Researcher: What surface does this nanobody cover on its target, an HMA domain-containing protein from a Bacteroidota bacterium?

The target sequence is MKNKIIIIALLFSGFTSAFTNKSFASVIGGKEKAVIQTSAMCGECQEKIEGAVKILDGIKSVDLNLDNKKLTVVFNPTLISLAQIKTAISAVGYDADEVKANGEAYNNLPKCCKKDGHE

The starting nanobody is QVQLVESGGALVQPGGSLRLSCAASGFTLRFGIVRWYRQAPGKEREWVAGMIVLNGVTSYEDSVKGRFTISRDDARNTVYLQMNSLKPEDTAVYYCNVNLLGPYWGQGTQVTVSS

The predicted pose of the binder on its target:
């Protein structure tokens, strides 16, 4: 069973190129790739963030890089949105780009998963 | 002491229903990711369903979609798996787990679907 969706983009000269090139190229074949800045601090953070995202329908792959705290996600945009992915990360206590961690979930993280609060 | 206790397994006929419970003590499920797994005799343990408890987002293995529903009761620190339209291939020991890093697997609860 093939779930490929071909999106025909209408291109206008000039001002639409960046949107069209980024979005439609990423969606070809029923998948989209996004990079999300997270507040991950340690390996336990990685497993919790990746675990939350992996549970979502439509996720094809996740890879959190602890060096720069960026999560690379490949997903089917007809099944799940980037906003829903970010909300899932927030629900387990981590920032996801503009979406801030749920405060209660953050407060319940282990110490190694919290920001260095000396500042 | 941290515990996860599964319950509600029984012998049922094909087409029947059961509700399994996963009750936690010693920690709060609300901020976790709860997963249901099952293991049939001679097979590897397989994922069945999961929930991000705080926001209620759920996901299901394709073979159980539309038949199984995961839900929660925060006051009882418990997550449920409602299993409808049961089939013989659903026969297994069912386990719940919280977060991938947690080593907490109970003894499981046996579900048997047989004529």
């Amino acid at each position: 069973m093939k779930n490929k969706i071909i999106i025909i983009a209408l291109l206008f000269s000039g001002f639409t190129s960046a949107f069209t090139n980024k979005s439609f190229a990423s969606v070809i074949g029923g998948k989209e790739k996004a990079v999300i800045q997270t507040s991950a601090m340690c390996g336990e953070c990685q497993e919790k963030i990746e675990g939350a995202v992996k549970i979502l329908d439509g996720i094809k792959s996740v890879d959190l890089n602890l060096d720069n705290k960026k999560l690379t996600v490949v997903f089917n945009p007809t099944l799940i949105s980037l906003a829903q992915i970010k909300t899932a990360i927030s629900a387990v206590g981590y920032d996801a780009d503009e979406v801030k961690a749920n405060g209660e979930a953050y407060n319940n993280l282990p110490k190694c998963c919290k920001k260095d609060g000396h500042e | 002491q941290v515990q996860l206790v599964e319950s509600g397994g029984a012998l049922v006929q094909p087409g029947g229903s059961l509700r399994l419970s996963c009750a936690a003590s010693g920690f709060t499920l609300r901020f976790g990711i709860v997963r249901w797994y099952r293991q049939a005799p001679g097979k590897e343990r397989e994922w069945v369903a999961g929930m991000i408890v705080l926001n209620g987002v759920t996901s299901y293995e394709d073979s159980v979609k539309g038949r199984f529903t995961i839900s929660r009761d925060d006051a009882r620190n418990t997550v449920y798996l409602q299993m409808n339209s049961l089939k013989p291939e659903d026969t297994a020991v069912y386990y719940c787990n919280v977060n991938l890093l947690g080593p907490y697997w109970g003894q499981g609860t046996q579900v048997t679907v047989s004529s």

Modeller: It covers a mostly helical face. The target's Gly51, Ala52, Ile55, Ala88, Ala91 and Val92 form a nonpolar patch, bordered by Lys48, Asp57, Glu104 and Asn108. The binder's Ile33, Ile52 and Leu54 rest on the patch, while its Phe31 and Arg30 reach toward Glu104. Numbering is sequential along each chain, with no antibody scheme. All structures and binding effects here are model predictions, and experiments might show otherwise.

Researcher: How do Ile33 to Phe and Ile52 to Trp together affect the favourability of binding?

Modeller: Predicted favourability drops sharply. In the parent sequence, Ile33 in CDR1 lies against the target's Gly51, Ala52 and Val92, and Ile52 in CDR2 against Ala52, Ile55 and Ala88. The mutant has no reliable placement. Two aromatic rings may be too bulky for this close fit.

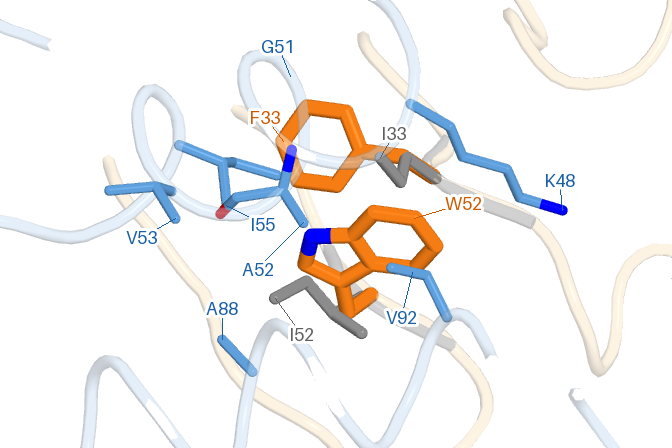
Ile33 to Phe and Ile52 to Trp are overlaid on the parent's pose near target Ala52, Ile55 and Val92, with old side chains gray, new ones orange and target residues blue. Throughout, dashed lines are the polar contacts of just the one model drawn; a bond that most other predictions lack is treated as absent in the text.

Researcher: Does a mutant with Phe31 to Lys and Leu101 to Tyr gain or lose affinity?

Modeller: It is predicted to lose a great deal. Phe31 in CDR1 lies against the target's Glu104, Ala105 and Asn108, and its backbone hydrogen-bonds to Lys48. Leu101 in CDR3 only grazes Glu44. Lysine could in principle pair with Glu104, but it lacks the ring's flat surface. No clear binding mode emerges, and either substitution could be responsible.

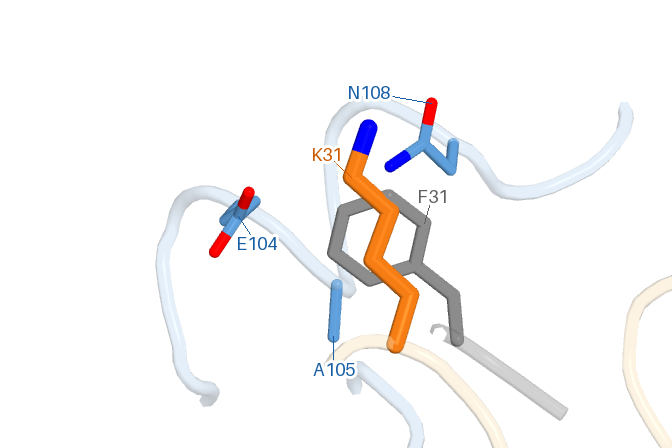
Phe31 to Lys is shown with target Glu104, Ala105 and Asn108.

Researcher: Are Phe31 to Tyr and Leu101 to Gly likely to make the binder stickier?

Modeller: Yes, it is expected to be stickier. Tyr31 keeps the phenylalanine's contacts and adds a hydrogen bond to the target's Glu104, although the binder's Arg30 loses its salt bridge there. Gly101 just brushes Glu44 and Pro110. The new hydroxyl is a plausible cause, but the glycine may contribute. Both enter the parent sequence.

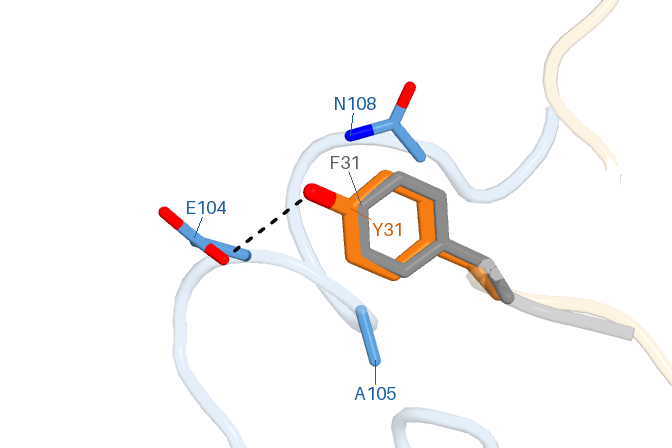
Phe31 to Tyr is shown with target Glu104, Ala105 and Asn108.

Researcher: Does Tyr31 to Gln impair binding?

Modeller: Yes, severely in the prediction, which finds no dependable complex. Glutamine can hydrogen-bond too, but it cannot reproduce the ring's broad contact with the target's Glu104, Ala105 and Asn108. Polarity alone seems insufficient here.

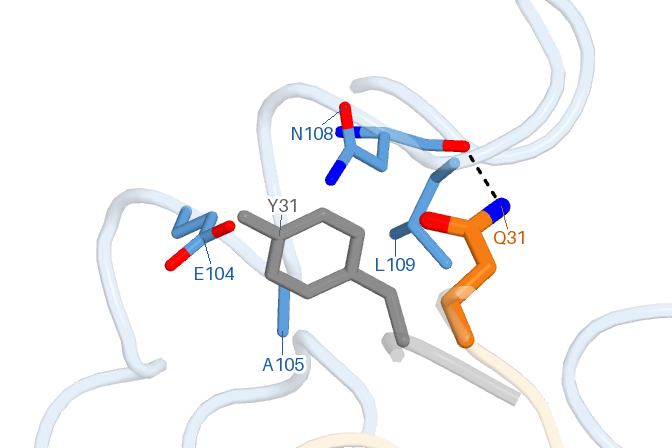
Tyr31 to Gln is shown with target Glu104, Ala105, Asn108 and Leu109.

Researcher: Is the effect of Leu54 to Val with Ser59 to Ile positive, negative or null?

Modeller: Strongly negative for predicted affinity. In CDR2, Leu54 meets the target's Ala91 and Asn102, and Ser59 hydrogen-bonds to the backbone of Ile55. Valine has less reach and isoleucine has no hydroxyl, so either could explain why the mutant finds no settled position.

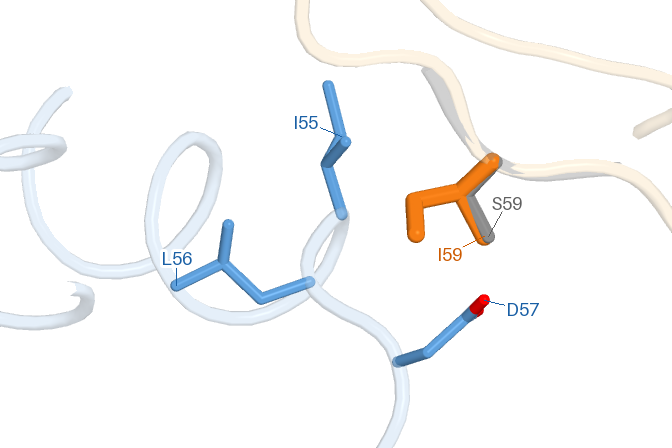
Ser59 to Ile is overlaid on the parent's pose beside target Ile55, Leu56 and Asp57.

Researcher: Would you call Ile52 to Leu with Gly101 to Leu better, worse or a tie?

Modeller: Worse, as modelled. Leu52 still meets the target's Ala52 and Ala88 but loses Ile55, while Leu101 settles against Pro110. Moving the branch point at position 52 may loosen the fit, though undoing the glycine could also matter.

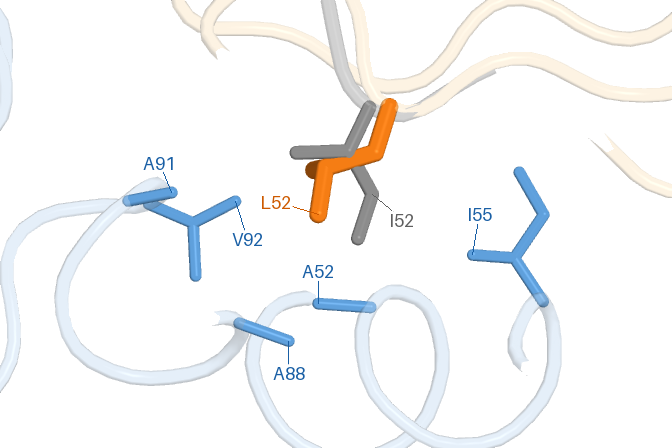
Ile52 to Leu is shown with target Ala52, Ile55, Ala88 and Val92.

Researcher: What do Gly32 to Arg and Met51 to Gln do to the favourability of binding?

Modeller: It goes down in the prediction. Gly32 in CDR1 only skims the target's Lys48, and arginine puts a second positive charge close by. The backbone bond from Tyr31 to Lys48 disappears, as do Ile33's contacts with Lys48 and Ile55. Position 51 in CDR2 stays marginal to Ile55. The binder's Arg30 regains its salt bridge and Asn99 bonds to Glu47, but repulsion may outweigh those gains.

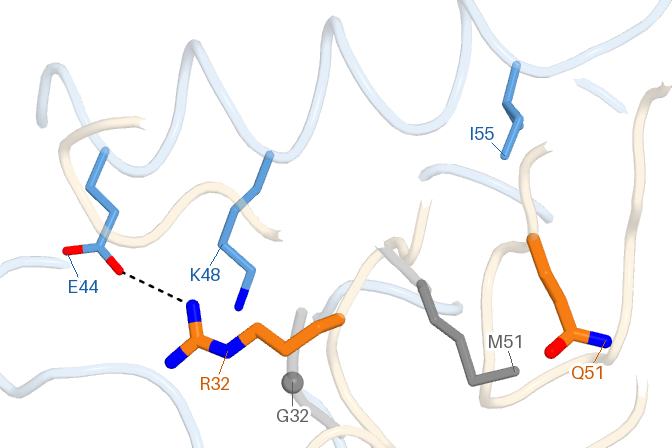
Gly32 to Arg and Met51 to Gln are shown with target Glu44, Lys48 and Ile55.

Researcher: Does Leu54 to Trp gain or lose affinity?

Modeller: It loses heavily in computed affinity, and its placement becomes uncertain. Leucine fits against the target's Ala91 and Asn102, where a rigid double ring probably lacks room.

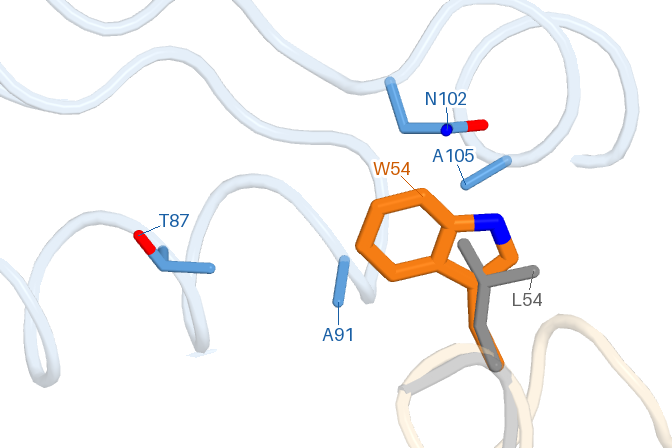
Leu54 to Trp is overlaid on the parent's pose near target Thr87, Ala91, Asn102 and Ala105.

Researcher: Is Ile52 to Val likely to make it stickier?

Modeller: No, it is predicted to be far less sticky, with no convincing docked arrangement. Valine keeps the branching but is one carbon shorter, perhaps too short to span the target's Ala52, Ile55 and Ala88. With the leucine and tryptophan mutants, this suggests that exact shape matters here.

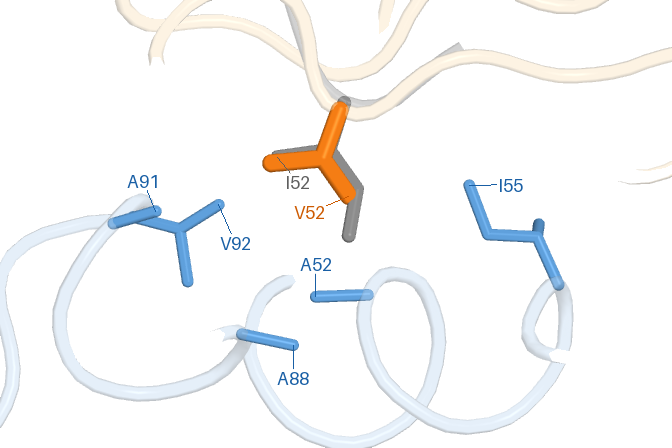
Ile52 to Val is shown with target Ala52, Ile55, Ala88 and Val92.

Researcher: Do Arg30 to Ser and Tyr31 to Phe impair binding?

Modeller: Yes, modelled binding is badly impaired, and no trustworthy complex forms. Tyr31 hydrogen-bonds to the target's Glu104, while Arg30 sits loosely beside it. The starting design has Phe31, but with Arg30 supplying a salt bridge. Removing both polar partners of Glu104 may be the problem.

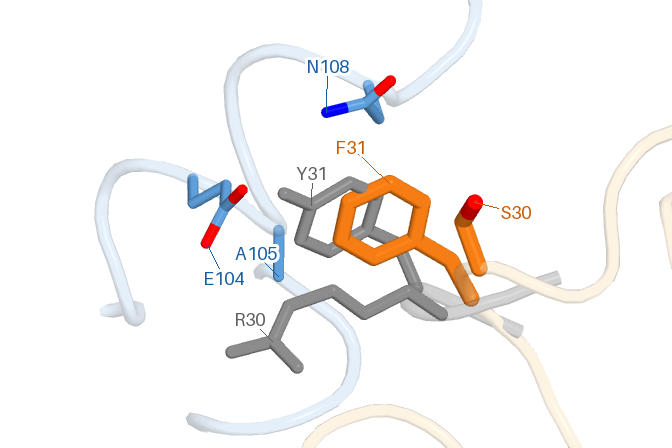
Arg30 to Ser and Tyr31 to Phe are shown with target Glu104, Ala105 and Asn108.

Researcher: Is the effect of Gly50 to Ile positive, negative or null?

Modeller: The predicted effect is very negative. Gly50 in CDR2 makes only glancing contact with the target's Ile55, and the mutant cannot be placed reliably. A branched side chain may crowd the interface or disturb the binder's own fold.

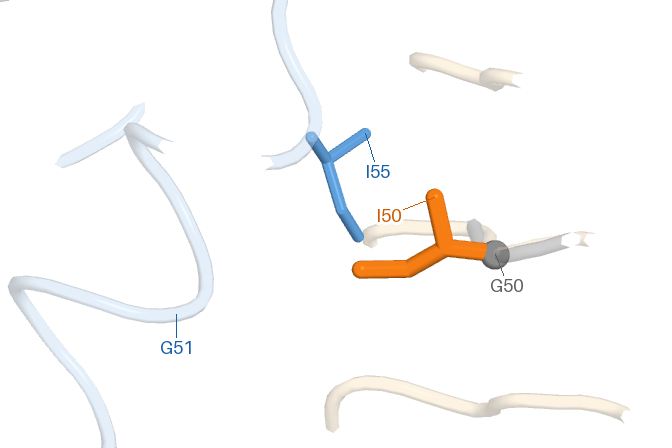
Gly50 to Ile is overlaid on the parent's pose near target Gly51 and Ile55.

Researcher: Is Tyr31 to Val better, worse or a tie?

Modeller: Much worse by prediction, with no well-defined binding mode. Valine has no hydroxyl for the target's Glu104 and probably too little reach to cover Ala105 and Asn108. Like glutamine, it seems a poor stand-in for the ring.

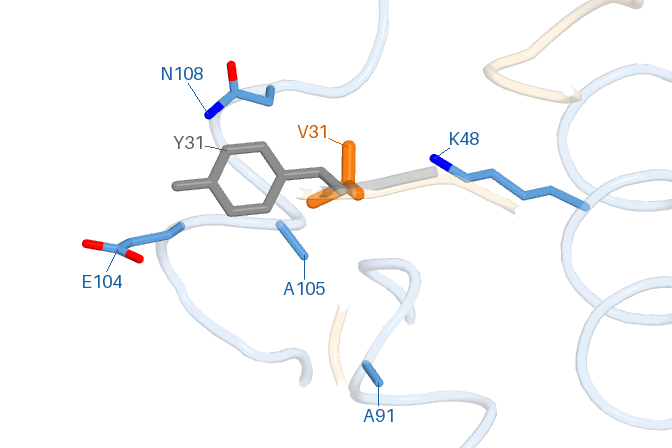
Tyr31 to Val is overlaid on the parent's pose near target Lys48, Glu104, Ala105 and Asn108.

Researcher: How does Gly32 to Asn affect the favourability of binding?

Modeller: Predicted favourability goes up. Asn32 turns a faint contact with the target's Lys48 into a hydrogen bond, although the binder's Ile33 no longer rests against that lysine. A neutral amide can accept a bond from lysine without the repulsion arginine would bring. Asn32 joins the parent sequence.

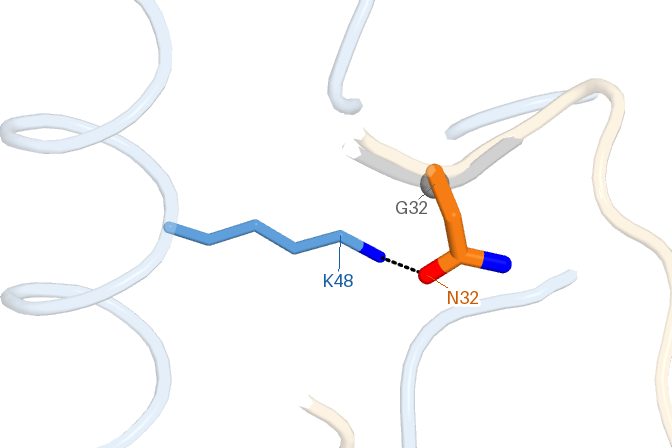
Gly32 to Asn is shown with target Lys48.

Researcher: Does Arg35 to Tyr with Gly50 to Met gain or lose affinity?

Modeller: A large loss is predicted, and the orientation is unresolved. The binder's Arg35 bonds to the backbone of the target's Gly51 in the starting design but only brushes it in this parent. Methionine adds bulk at position 50, near Ile55, as isoleucine does. That may suffice, though the tyrosine's share is unknown.

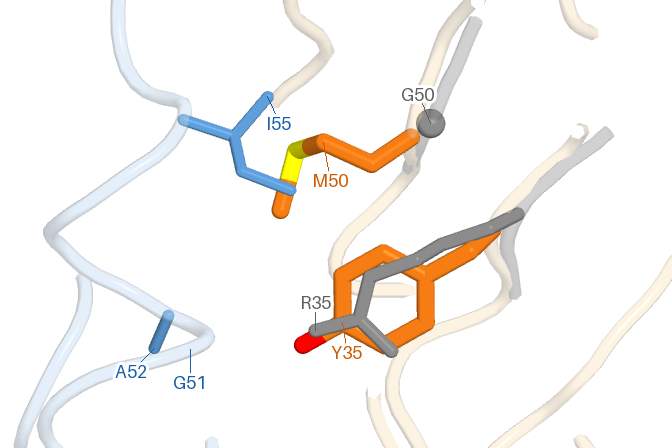
Arg35 to Tyr and Gly50 to Met are shown with target Gly51, Ala52 and Ile55.

Researcher: Is Ile52 to Glu likely to make the binder stickier?

Modeller: No, it is expected to be much less sticky, and no credible complex appears. The target's Ala52, Ile55 and Ala88 offer no countercharge, so a carboxylate there would probably shed water with little in return.

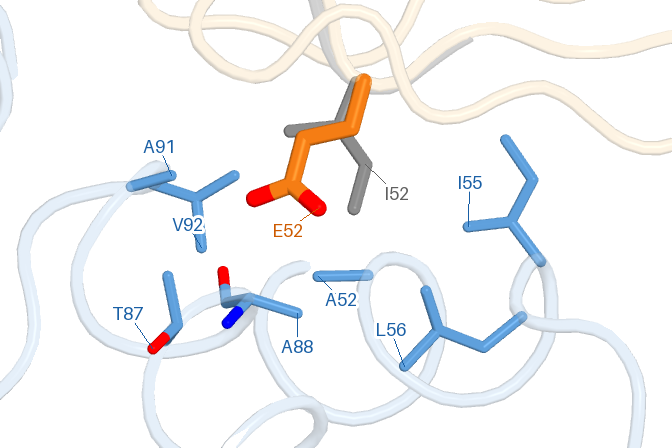
Ile52 to Glu is shown with target Ala52, Ile55, Ala88 and Val92.

Researcher: Do Thr28 to Ile and Thr58 to Ser impair binding?

Modeller: No, they improve predicted binding. Neither threonine has a lasting target contact. Ile28 in CDR1 now grazes the target's Asn108 and Ser58 in CDR2 grazes Ile55, while the binder's Ser59 loses a hydrogen bond to Asp57. These contacts do not explain the gain. Both substitutions carry into the parent sequence.

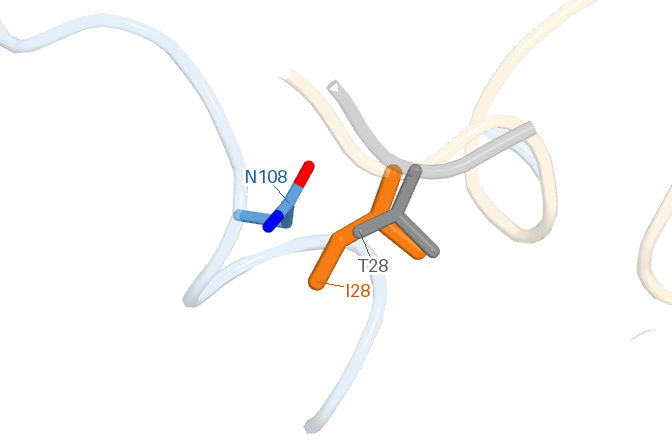
Thr28 to Ile is shown with target Asn108.

Researcher: Is the effect of Ser59 to Tyr with Gly101 to Ala positive, negative or null?

Modeller: Markedly negative, as computed. Tyr59 spreads over the target's Ile55, Leu56 and Asp57 but gives up serine's bond to the Ile55 backbone. Gly101 in this parent makes a backbone hydrogen bond to Glu44, whereas Ala101 only skims Glu44 and Glu47. The binder's Ile33 also loses Ile55, though Arg30 recovers its salt bridge. The added surface apparently cannot replace the lost bonds.

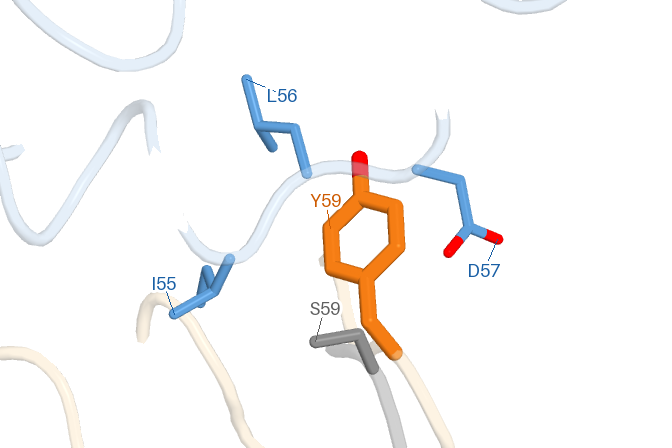
Ser59 to Tyr is shown with target Ile55, Leu56 and Asp57.

Researcher: Is Ile33 to Gly with Gly50 to Leu better, worse or a tie?

Modeller: Far worse in the prediction, with no dependable placement. Glycine removes the side chain covering the target's Gly51, Ala52, Ile55 and Val92, while leucine adds bulk at position 50 near Ile55. Either change could spoil the fit.

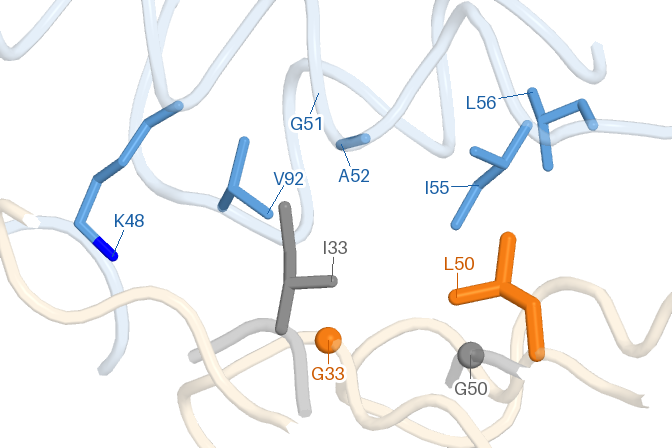
Ile33 to Gly and Gly50 to Leu are shown with target Gly51, Ala52, Ile55 and Val92.

Researcher: Which design comes out best overall?

Modeller: The one carrying Thr28 to Ile, Phe31 to Tyr, Gly32 to Asn, Thr58 to Ser and Leu101 to Gly. It is predicted to bind far better than the start, with a confidently modelled interface.

Its sequence is QVQLVESGGALVQPGGSLRLSCAASGFILRYNIVRWYRQAPGKEREWVAGMIVLNGVSSYEDSVKGRFTISRDDARNTVYLQMNSLKPEDTAVYYCNVNLGGPYWGQGTQVTVSS

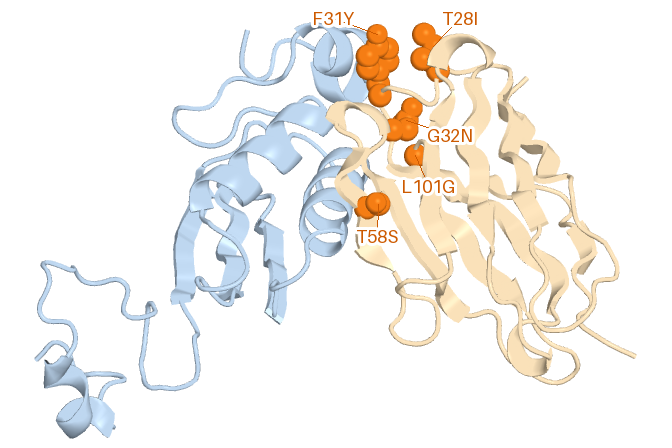
The whole final complex is shown with the target pale blue, the binder pale orange and side chains that differ from the start as orange spheres.

Researcher: What does this target want from a binder?

Modeller: The predictions favor closely fitted aliphatic side chains on the nonpolar patch: the binder's Ile33 over Gly51, Ala52, Ile55 and Val92, Ile52 against Ala52, Ile55 and Ala88, and Leu54 against Ala91 and Asn102.

Around that core they favor neutral hydrogen-bonding partners. The binder's Tyr31 lays a ring along Glu104, Ala105 and Asn108 while bonding to Glu104 and, through its backbone, Lys48. Asn32 also bonds to Lys48, Ser59 to the Ile55 backbone, Asn99 to Glu47, and the Gly101 backbone to Glu44.

They disfavor losing the ring at binder position 31, adding bulk at 50 or 54, and shortening or charging 52. With less certainty, since those substitutions come in pairs, they also argue against resizing 33, replacing Ser59 with something large, and placing positive charge beside the target's Lys48.